Interviewer: What is the target?

Designer: It is an F420-dependent NADP oxidoreductase from Porphyromonadaceae, possibly a single domain of it, and the binder is a nanobody. Every structure and outcome here is computed, with no experiment behind it.

Interviewer: These are the sequences, each numbered straight along its chain, without antibody numbering.

Target: MTAERIVLLGAGRLATHLSRALKAYAPERRIVQIYSPGGHSARRLAESLGDDVQVASRVDELDRTADCYLFAVPDTAIAEVAESLSVHSIGGDALWVHVSGATPLEALSLGHRDAAVLYPLQTFSEGRELDFRKVPLYLEGATPEAKTAVEALGRELSDVVSWATSEQRQVLHIAAVVACNFSNYLIGRAESLLVAQGLPPKAILPLLDEMNEKLHHLPAVEAQTGPAQRGDKETIRRHQAFLIKSGEAELAALYDELSTAIQHIYGAISR

Starting nanobody: EVQLVESGGGVVQPGGSLRLSCVASRIISRLTRVAWYRQTPGNQRDWLATIILDGSTRYADSVKGRFTVSRDNAKNTVYLQMNSLRPEDTALYYCRDRQHDYWGQGTLVTVSS

Folding the sequences together gives this model.
């Protein structure tokens, strides 16, 4: 059996985690080249992976006989890089895979036959260790050959593999932004309130741990608590007045928007 | 040892035609996906055309309309018909079995007056 040769397009956080997962879990697949514009981040990543990984700073330097081209560039660059590969006649007989939740398969498949998506549903941070075997992968493929190839790749990387259309993947991405990214913003604002009062910013971590633990056992609708859920308008007004007085008018407005939304849900349910 | 053999290369004048063959050895029971590449000195191999088992084909822009890939499943053979040849088509031509990742040794095409 011949090892599959991979060109990695991109050297950001996702590309770094993906390349480590390939090295750990897909030993018959080899990253032969890493690309980034100008080559600087690709060089750093290539050095961390070891010998025999080449660096490309321009698309015309790419390996032209590789089996797979992984588009781990920023979402806004996927279509541009794909067009550049096509203009240079690179990888015409290869699998092209992007890893974006927000980008449709058609960003690759309109110009390339064997196109696929391998979307990891996770946030990726520099310096954090991550068990990629537990990261859910959502797959899509333009042809039967692309589907077979991306499924084999995905199941080597993760134990949790599912199929999703471009539309379903966009919904997964929206849900992830709302559930994870916006929640992180709100946690940051809560930490700032604590610090302003001389309290430790990590004081809320046990509450967050319990919130996440409950969600493994209850729907979020059933796990909701707080003054808005129970209709405690007096507490809400008191909190908003405090925020306004503290120079946090923007947070006070967001507090009101969220409280109203929660009250609408639980007011409609409870009657 | 040799799993694929290309043949049919030679010298031809501009505007001429050639037909290349890619024959699989007995250890390949059936060619399922075959691609043609070419290589000029000092450069990498460039993809030209692909044919799969059901007869579906794809071509690089540089050869679309001039080159045709076809297959004869009974002979386990793939062909590249090259028409309207130009001096820039001068290269070493390879076939590649994508399922097993075998390459032939190449056949030379020279387009010159």
């Amino acid at each position: 059996m011949t090892a599959e040769r991979i060109v990695l397009l991109g050297a950001g956080r996702l590309a770094t985690h993906l390349s480590r997962a390939l090295k750990a879990y897909a030993p018959e697949r080899r990253i032969v080249q890493i690309y980034s514009p100008g080559g600087h981040s690709a060089r750093r990543l290539a050095e961390s992976l070891g010998d025999d990984v080449q660096v490309a700073s321009r698309v015309d330097e790419l390996d032209r006989t590789a089996d797979c081209y992984l588009f781990a560039v920023p979402d806004t660059a996927i279509a541009e890089v794909a067009e550049s590969l096509s203009v240079h006649s690179i990888g015409g007989d290869a699998l092209w895979v992007h890893v974006s939740g927000a980008t449709p398969l058609e960003a690759l498949s309109l110009g390339h036959r064997d196109a696929a998506v391998l979307y990891p549903l996770q946030t990726f941070s520099e310096g954090r260790e991550l068990d990629f075997r537990k990261v859910p992968l959502y797959l899509e493929g333009a042809t039967p050959e692309a589907k077979t190839a991306v499924e084999a790749l995905g199941r080597e990387l993760s134990d949790v593999v599912s199929w999703a259309t471009s539309e379903q993947r966009q919904v997964l991405h929206i849900a992830a932004v709302v559930a994870c990214n916006f929640s992180n913003y709100l946690i940051g604002r809560a930490e700032s309130l604590l610090v302003a009062q001389g309290l430790p910013p990590k004081a809320i971590l046990p509450l967050l741990d319990e919130m996440n633990e409950k969600l493994h056992h209850l729907p979020a609708v059933e796990a909701q608590t707080g003054p808005a859920q129970r209709g405690d308008k007096e507490t809400i007004r008191r909190h908003q007045a405090f925020l306004i007085k503290s120079g946090e008018a923007e947070l006070a407005a967001l507090y009101d928007e969220l409280s109203t939304a929660i009250q609408h849900i639980y007011g409609a349910i409870s009657r | 040892e040799v799993q694929l053999v290309e043949s049919g290369g030679g010298v031809v004048q501009p505007g001429g035609s050639l037909r290349l063959s890619c024959v699989a050895s007995r250890i390949i029971s059936r060619l399922t996906r075959v691609a043609w590449y070419r290589q000029t000195p000092g450069n990498q191999r460039d993809w030209l055309a692909t044919i799969i088992l059901d007869g579906s084909t794809r071509y690089a822009d540089s050869v679309k309309g001039r080159f045709t890939v076809s297959r004869d499943n009974a002979k386990n053979t793939v062909y590249l018909q090259m028409n309207s040849l130009r001096p820039e088509d001068t290269a070493l031509y390879y076939c590649r079995d994508r399922q097993h990742d075998y390459w032939g040794q190449g056949t030379l095409v020279t387009v010159s007056s």

Where is the site?

Designer: It lies mostly on target loops, including Thr2, the stretch from Glu61 to Asp67, Gly92 to Ala94, and Arg113 and Asp114. It is a polar surface rich in charged side chains.

Interviewer: The first design combines R98Y and D101Q in CDR3. What do the original residues touch?

Designer: The binder's Arg98 forms salt bridges with target Asp67 and Asp93 and hydrogen bonds to the Asp93 backbone. Binder Asp101 rests against target Thr2, close to the like charge of Asp67. The calculation strongly disfavors the pair, and no reliable binding arrangement emerges. Losing a positive charge between aspartates is a plausible cause, but the substitutions cannot be separated here. The starting sequence remains the working design.

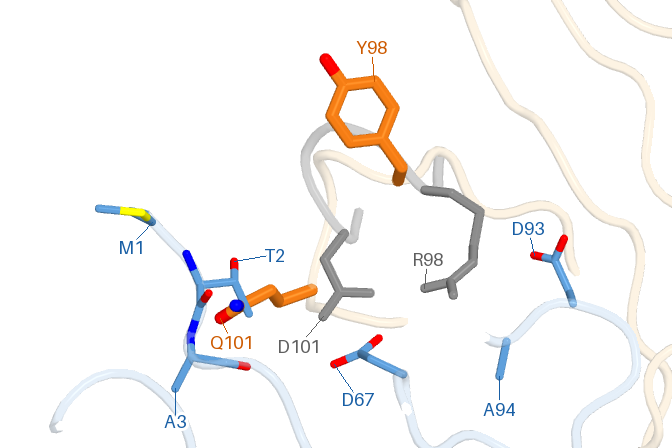
R98Y and D101Q are overlaid near target Thr2, Asp67 and Asp93, with old side chains gray, new ones orange and target residues blue. Throughout, dashed lines are the polar contacts of just the one model drawn; the text goes by what most predictions agree on, which may be fewer bonds.

Interviewer: What about L53D in CDR2?

Designer: Leu53 has no lasting contact with the target. Predicted affinity rises with the substitution, so it joins the working design. Asp53 makes no lasting contact either, which leaves the gain unexplained by the interface.

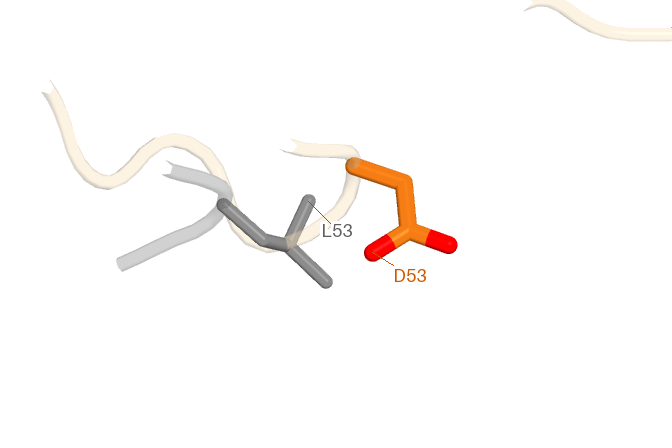
L53D is shown with no target residue near enough to draw.

Interviewer: How does Q99L fare in CDR3?

Designer: Gln99 only grazes target Met1. The variant is expected to be a much weaker binder, and Gln99 stays. Leucine finds no consistent partner, but such a small change in contacts does not explain the drop. One possibility is that it disturbs the loop carrying the neighboring Arg98.

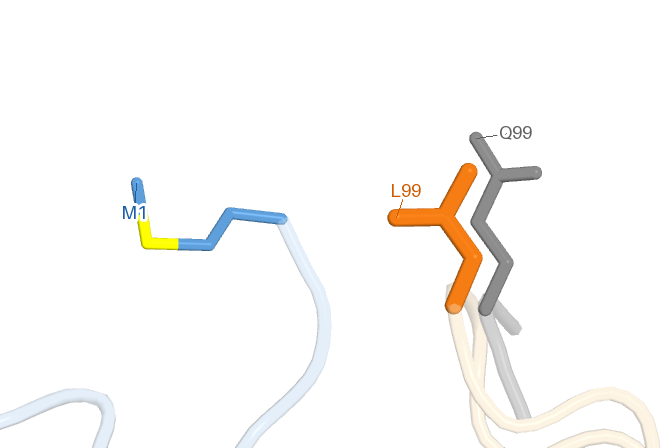
Q99L is shown beside target Met1.

Interviewer: And D101S alone?

Designer: In the working design, Asp101 brushes target Thr2 and Arg5. The calculation favors serine, which is carried forward. Ser101 has no persistent contact in this model, so the benefit may come from removing a negative charge near an acidic surface. Asp101 does sit close to target Asp67 in the starting model.

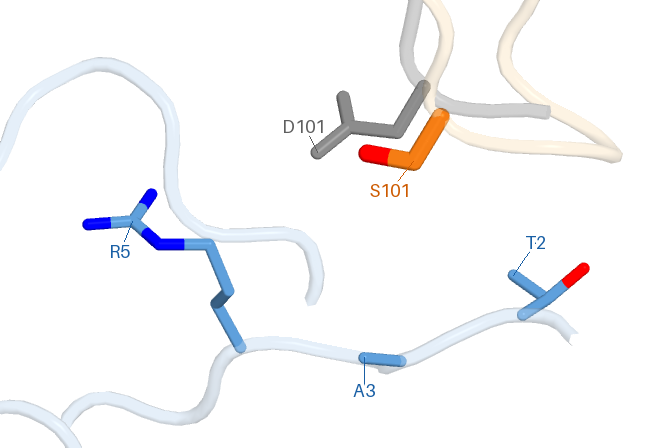
D101S is shown near target Thr2, Ala3 and Arg5.

Interviewer: What happens with R33I in CDR1 together with S101F?

Designer: Binder Arg33 pairs with the charges of target Asp93 and Asp114, while Ser101 has no regular partner. Predicted affinity falls sharply, and neither substitution is kept. The model gives no trustworthy placement for the binder. Isoleucine cannot form salt bridges, and phenylalanine adds a bulky nonpolar ring beside a polar site, so either or both could be responsible.

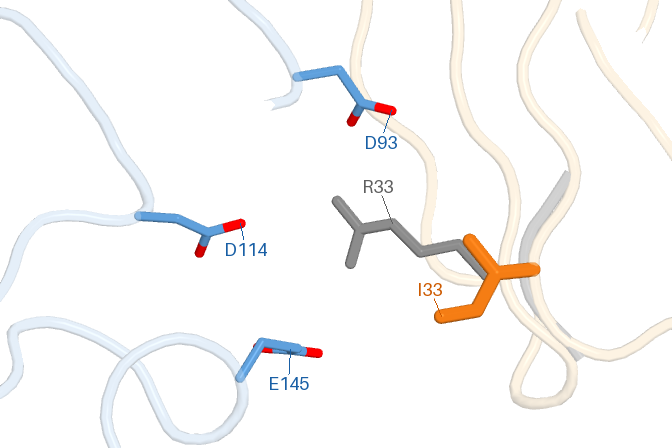
R33I is overlaid near target Asp93, Asp114 and Glu145.

Interviewer: What does R98T do?

Designer: It replaces the arginine that bridges target Asp67 and Asp93 and bonds to the Asp93 backbone. This design is strongly disfavored by the calculation, so Arg98 is retained. Thr98 just reaches Asp93, and the binder shifts on the target. With only this position changed, the inference is firmer: it seems to need a long, positive side chain, which neither threonine nor the earlier tyrosine supplies.

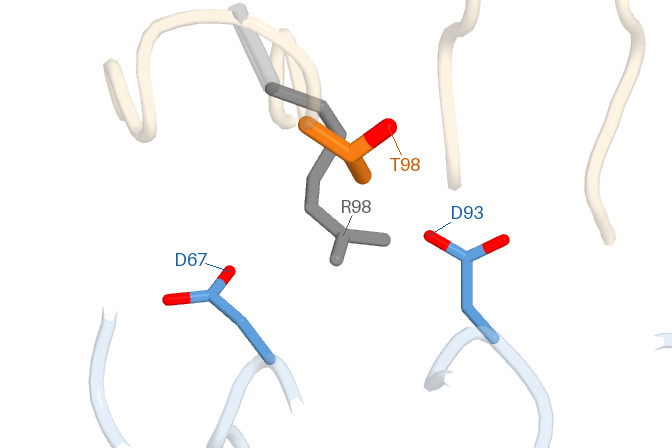
R98T is shown with target Asp67 and Asp93.

Interviewer: How about R33K with R58K?

Designer: Arg33 has its salt bridges to target Asp93 and Asp114. Arg58, in CDR2, pairs with Asp114 and lies against target Arg113 despite their like charges. Predicted affinity is essentially unchanged, and the working design keeps both arginines. Lys33 has only glancing contact with Asp93 and Glu145, but Lys58 forms salt bridges with Asp93 and Asp114 and hydrogen bonds to the Gly92 backbone. It may be compensating for what position 33 gives up.

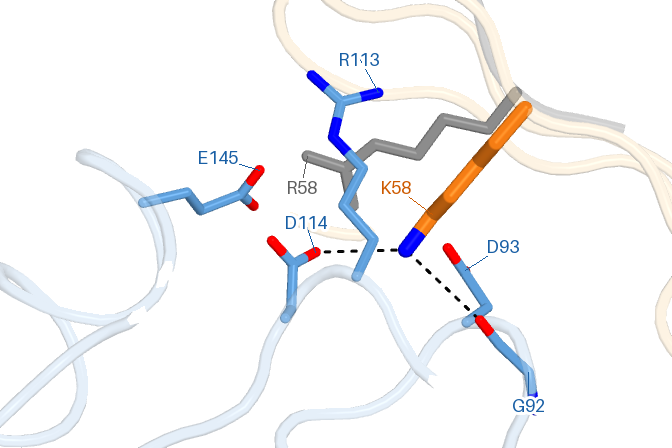
R58K is shown among target Gly92, Asp93, Arg113, Asp114 and Glu145.

Interviewer: What comes of I52S in CDR2?

Designer: Ile52 makes only faint contact with target Glu145. With serine, a weaker binder is expected, so the substitution is dropped. Ser52 has no stable target contact. Elsewhere, binder Arg33 gains a hydrogen bond to the Asp93 backbone and Ser101 gains one to Thr2, but Arg98 loses its salt bridge with Asp93. Bulk at position 52 may help hold the surrounding interface in place.

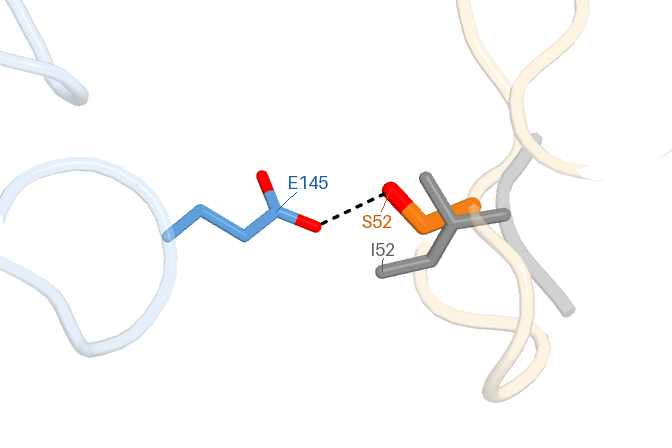
I52S is shown near target Glu145.

Interviewer: And R58W?

Designer: Arg58 is still lying along target Arg113 and pairing with Asp114. The calculation disfavors tryptophan by a wide margin and finds no convincing complex, so arginine stays. Given the earlier lysine design, this position probably suits a flexible, positive side chain better than a broad, neutral ring.

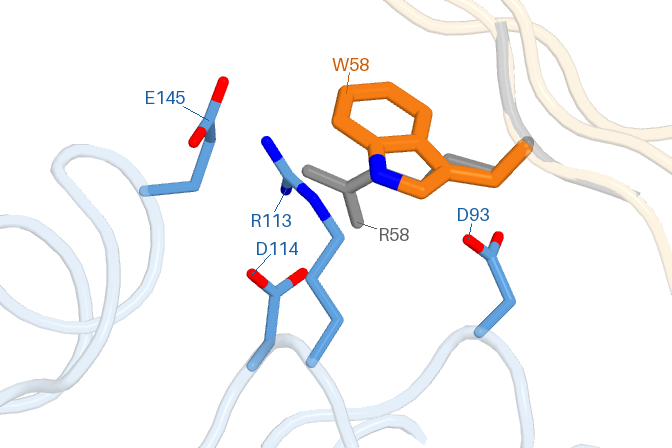
R58W is overlaid near target Asp93, Arg113, Asp114 and Glu145.

Interviewer: What is the effect of H100N in CDR3?

Designer: His100 lightly contacts target Thr2. The variant is expected to bind about as well as the working design and is not adopted. Asn100 hydrogen bonds to Thr2 through its own backbone, as histidine does in the starting model, so that bond probably owes little to the side chain.

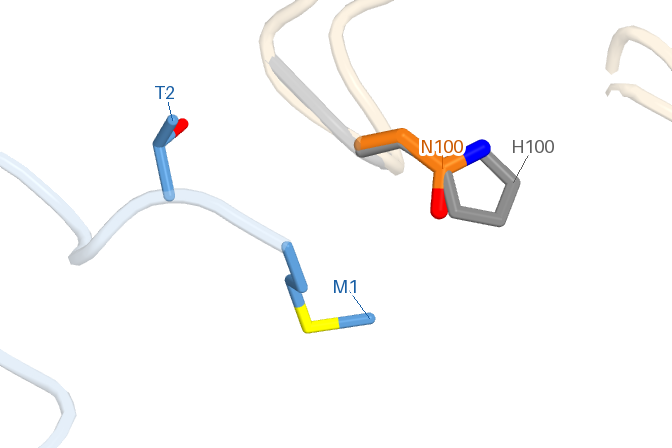
H100N is shown beside target Met1 and Thr2.

Interviewer: What about I52Y and S56D together in CDR2?

Designer: Ile52 skims target Glu145, and Ser56 has no consistent contact. This design is expected to be a stronger binder, and both substitutions enter the working design. Tyr52 lies against target Arg113, while Asp56 forms a salt bridge with it, as does the unchanged binder Asp54. Binder Arg33 also gains a hydrogen bond to the Asp93 backbone, and Ala35 settles against Asp93. An aromatic ring and nearby carboxylates suit an arginine well, which likely explains the gain, though neither substitution can be credited alone.

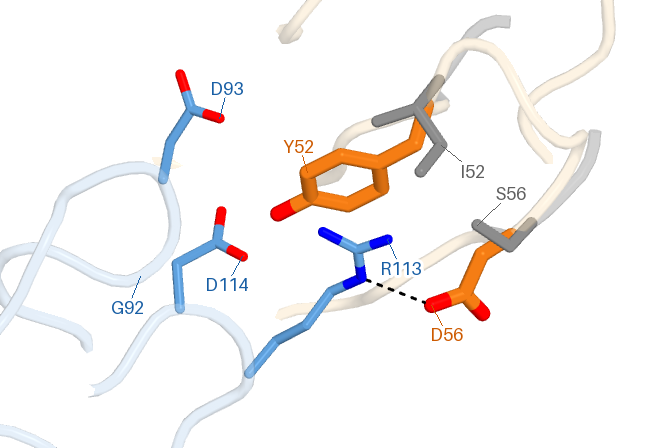
I52Y and S56D are shown in an overlay with target Gly92, Asp93, Arg113 and Asp114.

Interviewer: How does H100V compare?

Designer: His100 still has just its light touch on target Thr2. Predicted affinity holds level, and histidine remains. Val100 has no lasting contact, and binder Arg33 loses its hydrogen bond to the Asp93 backbone. Since both asparagine and valine are tolerated, this side chain seems to contribute little.

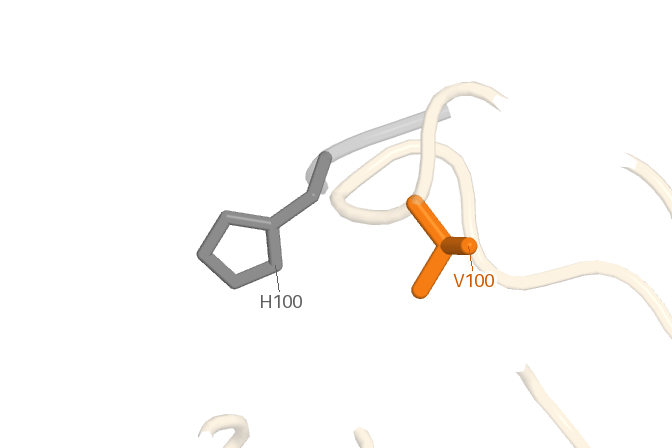
H100V is shown with no target residue within drawing range.

Interviewer: What does T50K do in CDR2?

Designer: Thr50 sits against target Asp93 and hydrogen bonds to it. Predicted affinity falls with lysine, so Thr50 is kept. Yet Lys50 contacts Asp93 and forms salt bridges with it and Asp114. Binder Tyr37 also gains a hydrogen bond to Asp93, and Tyr52 gains one to Asp114. These contacts do not account for the decline. Perhaps another long, charged side chain is costly to bury where Arg33 and Arg98 already serve Asp93.

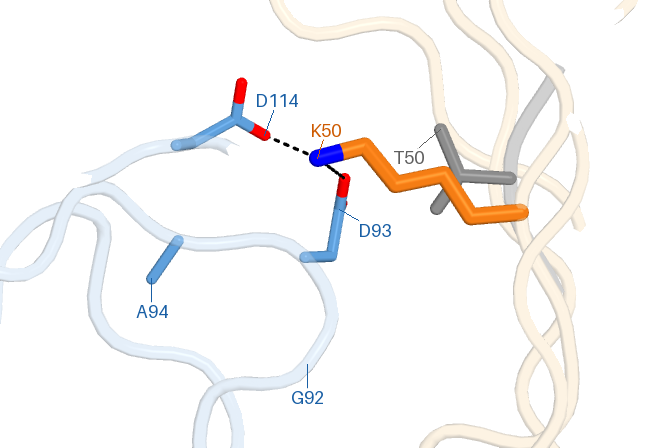
T50K is shown with target Gly92, Asp93, Ala94 and Asp114.

Interviewer: And D56E?

Designer: Asp56 forms a salt bridge with target Arg113. The calculation has no real preference between the two, so aspartate stays. Glu56 preserves the bridge and also rests against Arg113, suggesting that either length of acidic side chain fits.

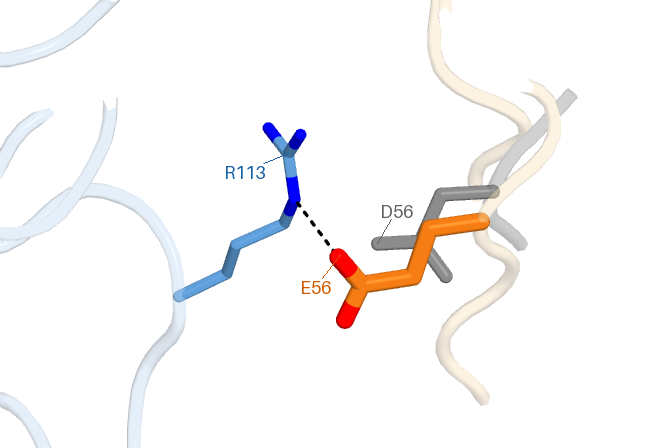
D56E is shown with target Arg113.

Interviewer: Which design is best overall?

Designer: It is the one carrying I52Y, L53D, S56D and D101S. It is expected to be a much stronger binder than the start, and its interface is modelled with confidence.

Final nanobody: EVQLVESGGGVVQPGGSLRLSCVASRIISRLTRVAWYRQTPGNQRDWLATIYDDGDTRYADSVKGRFTVSRDNAKNTVYLQMNSLRPEDTALYYCRDRQHSYWGQGTLVTVSS

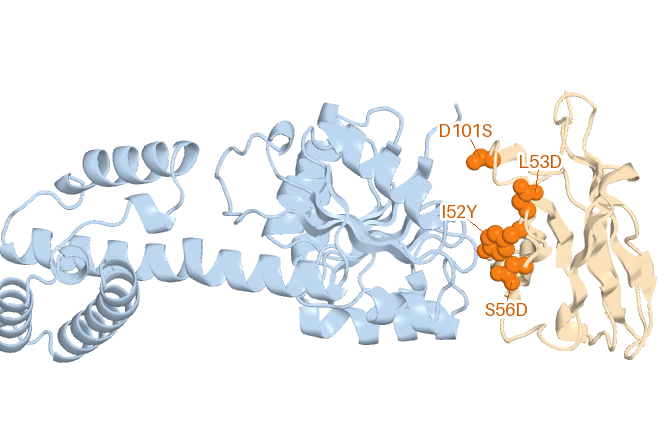
The whole final complex shows the target in pale blue and the binder in pale orange, with side chains that differ from the start as orange spheres.

Interviewer: What does this target want from a binder?

Designer: The predictions favor positive side chains facing the target's aspartates. Binder Arg98, spanning Asp67 and Asp93, has the clearest support, with Arg96 also meeting Asp67 and Arg33 meeting Asp93 and Asp114. Lysine is tolerated at positions 33 and 58 when both change together. Target Arg113 is best matched by an aromatic and acidic CDR2, with Tyr52, Asp54 and either acid at 56.

The framework contacts go untested but are present in both the starting and final models. Binder Gln44 and Asp46 engage target Arg64, Tyr37 and Trp103 lie against Thr65, and Trp47 covers Gly92 and Asp93.

The calculation also prefers a small polar threonine at binder position 50, aspartate at 53, glutamine at 99 and serine at 101, while 100 is permissive. It argues against neutral replacements for Arg98, tryptophan at 58, serine at 52, leucine at 99 and lysine at 50, where extra salt bridges come with lower predicted affinity.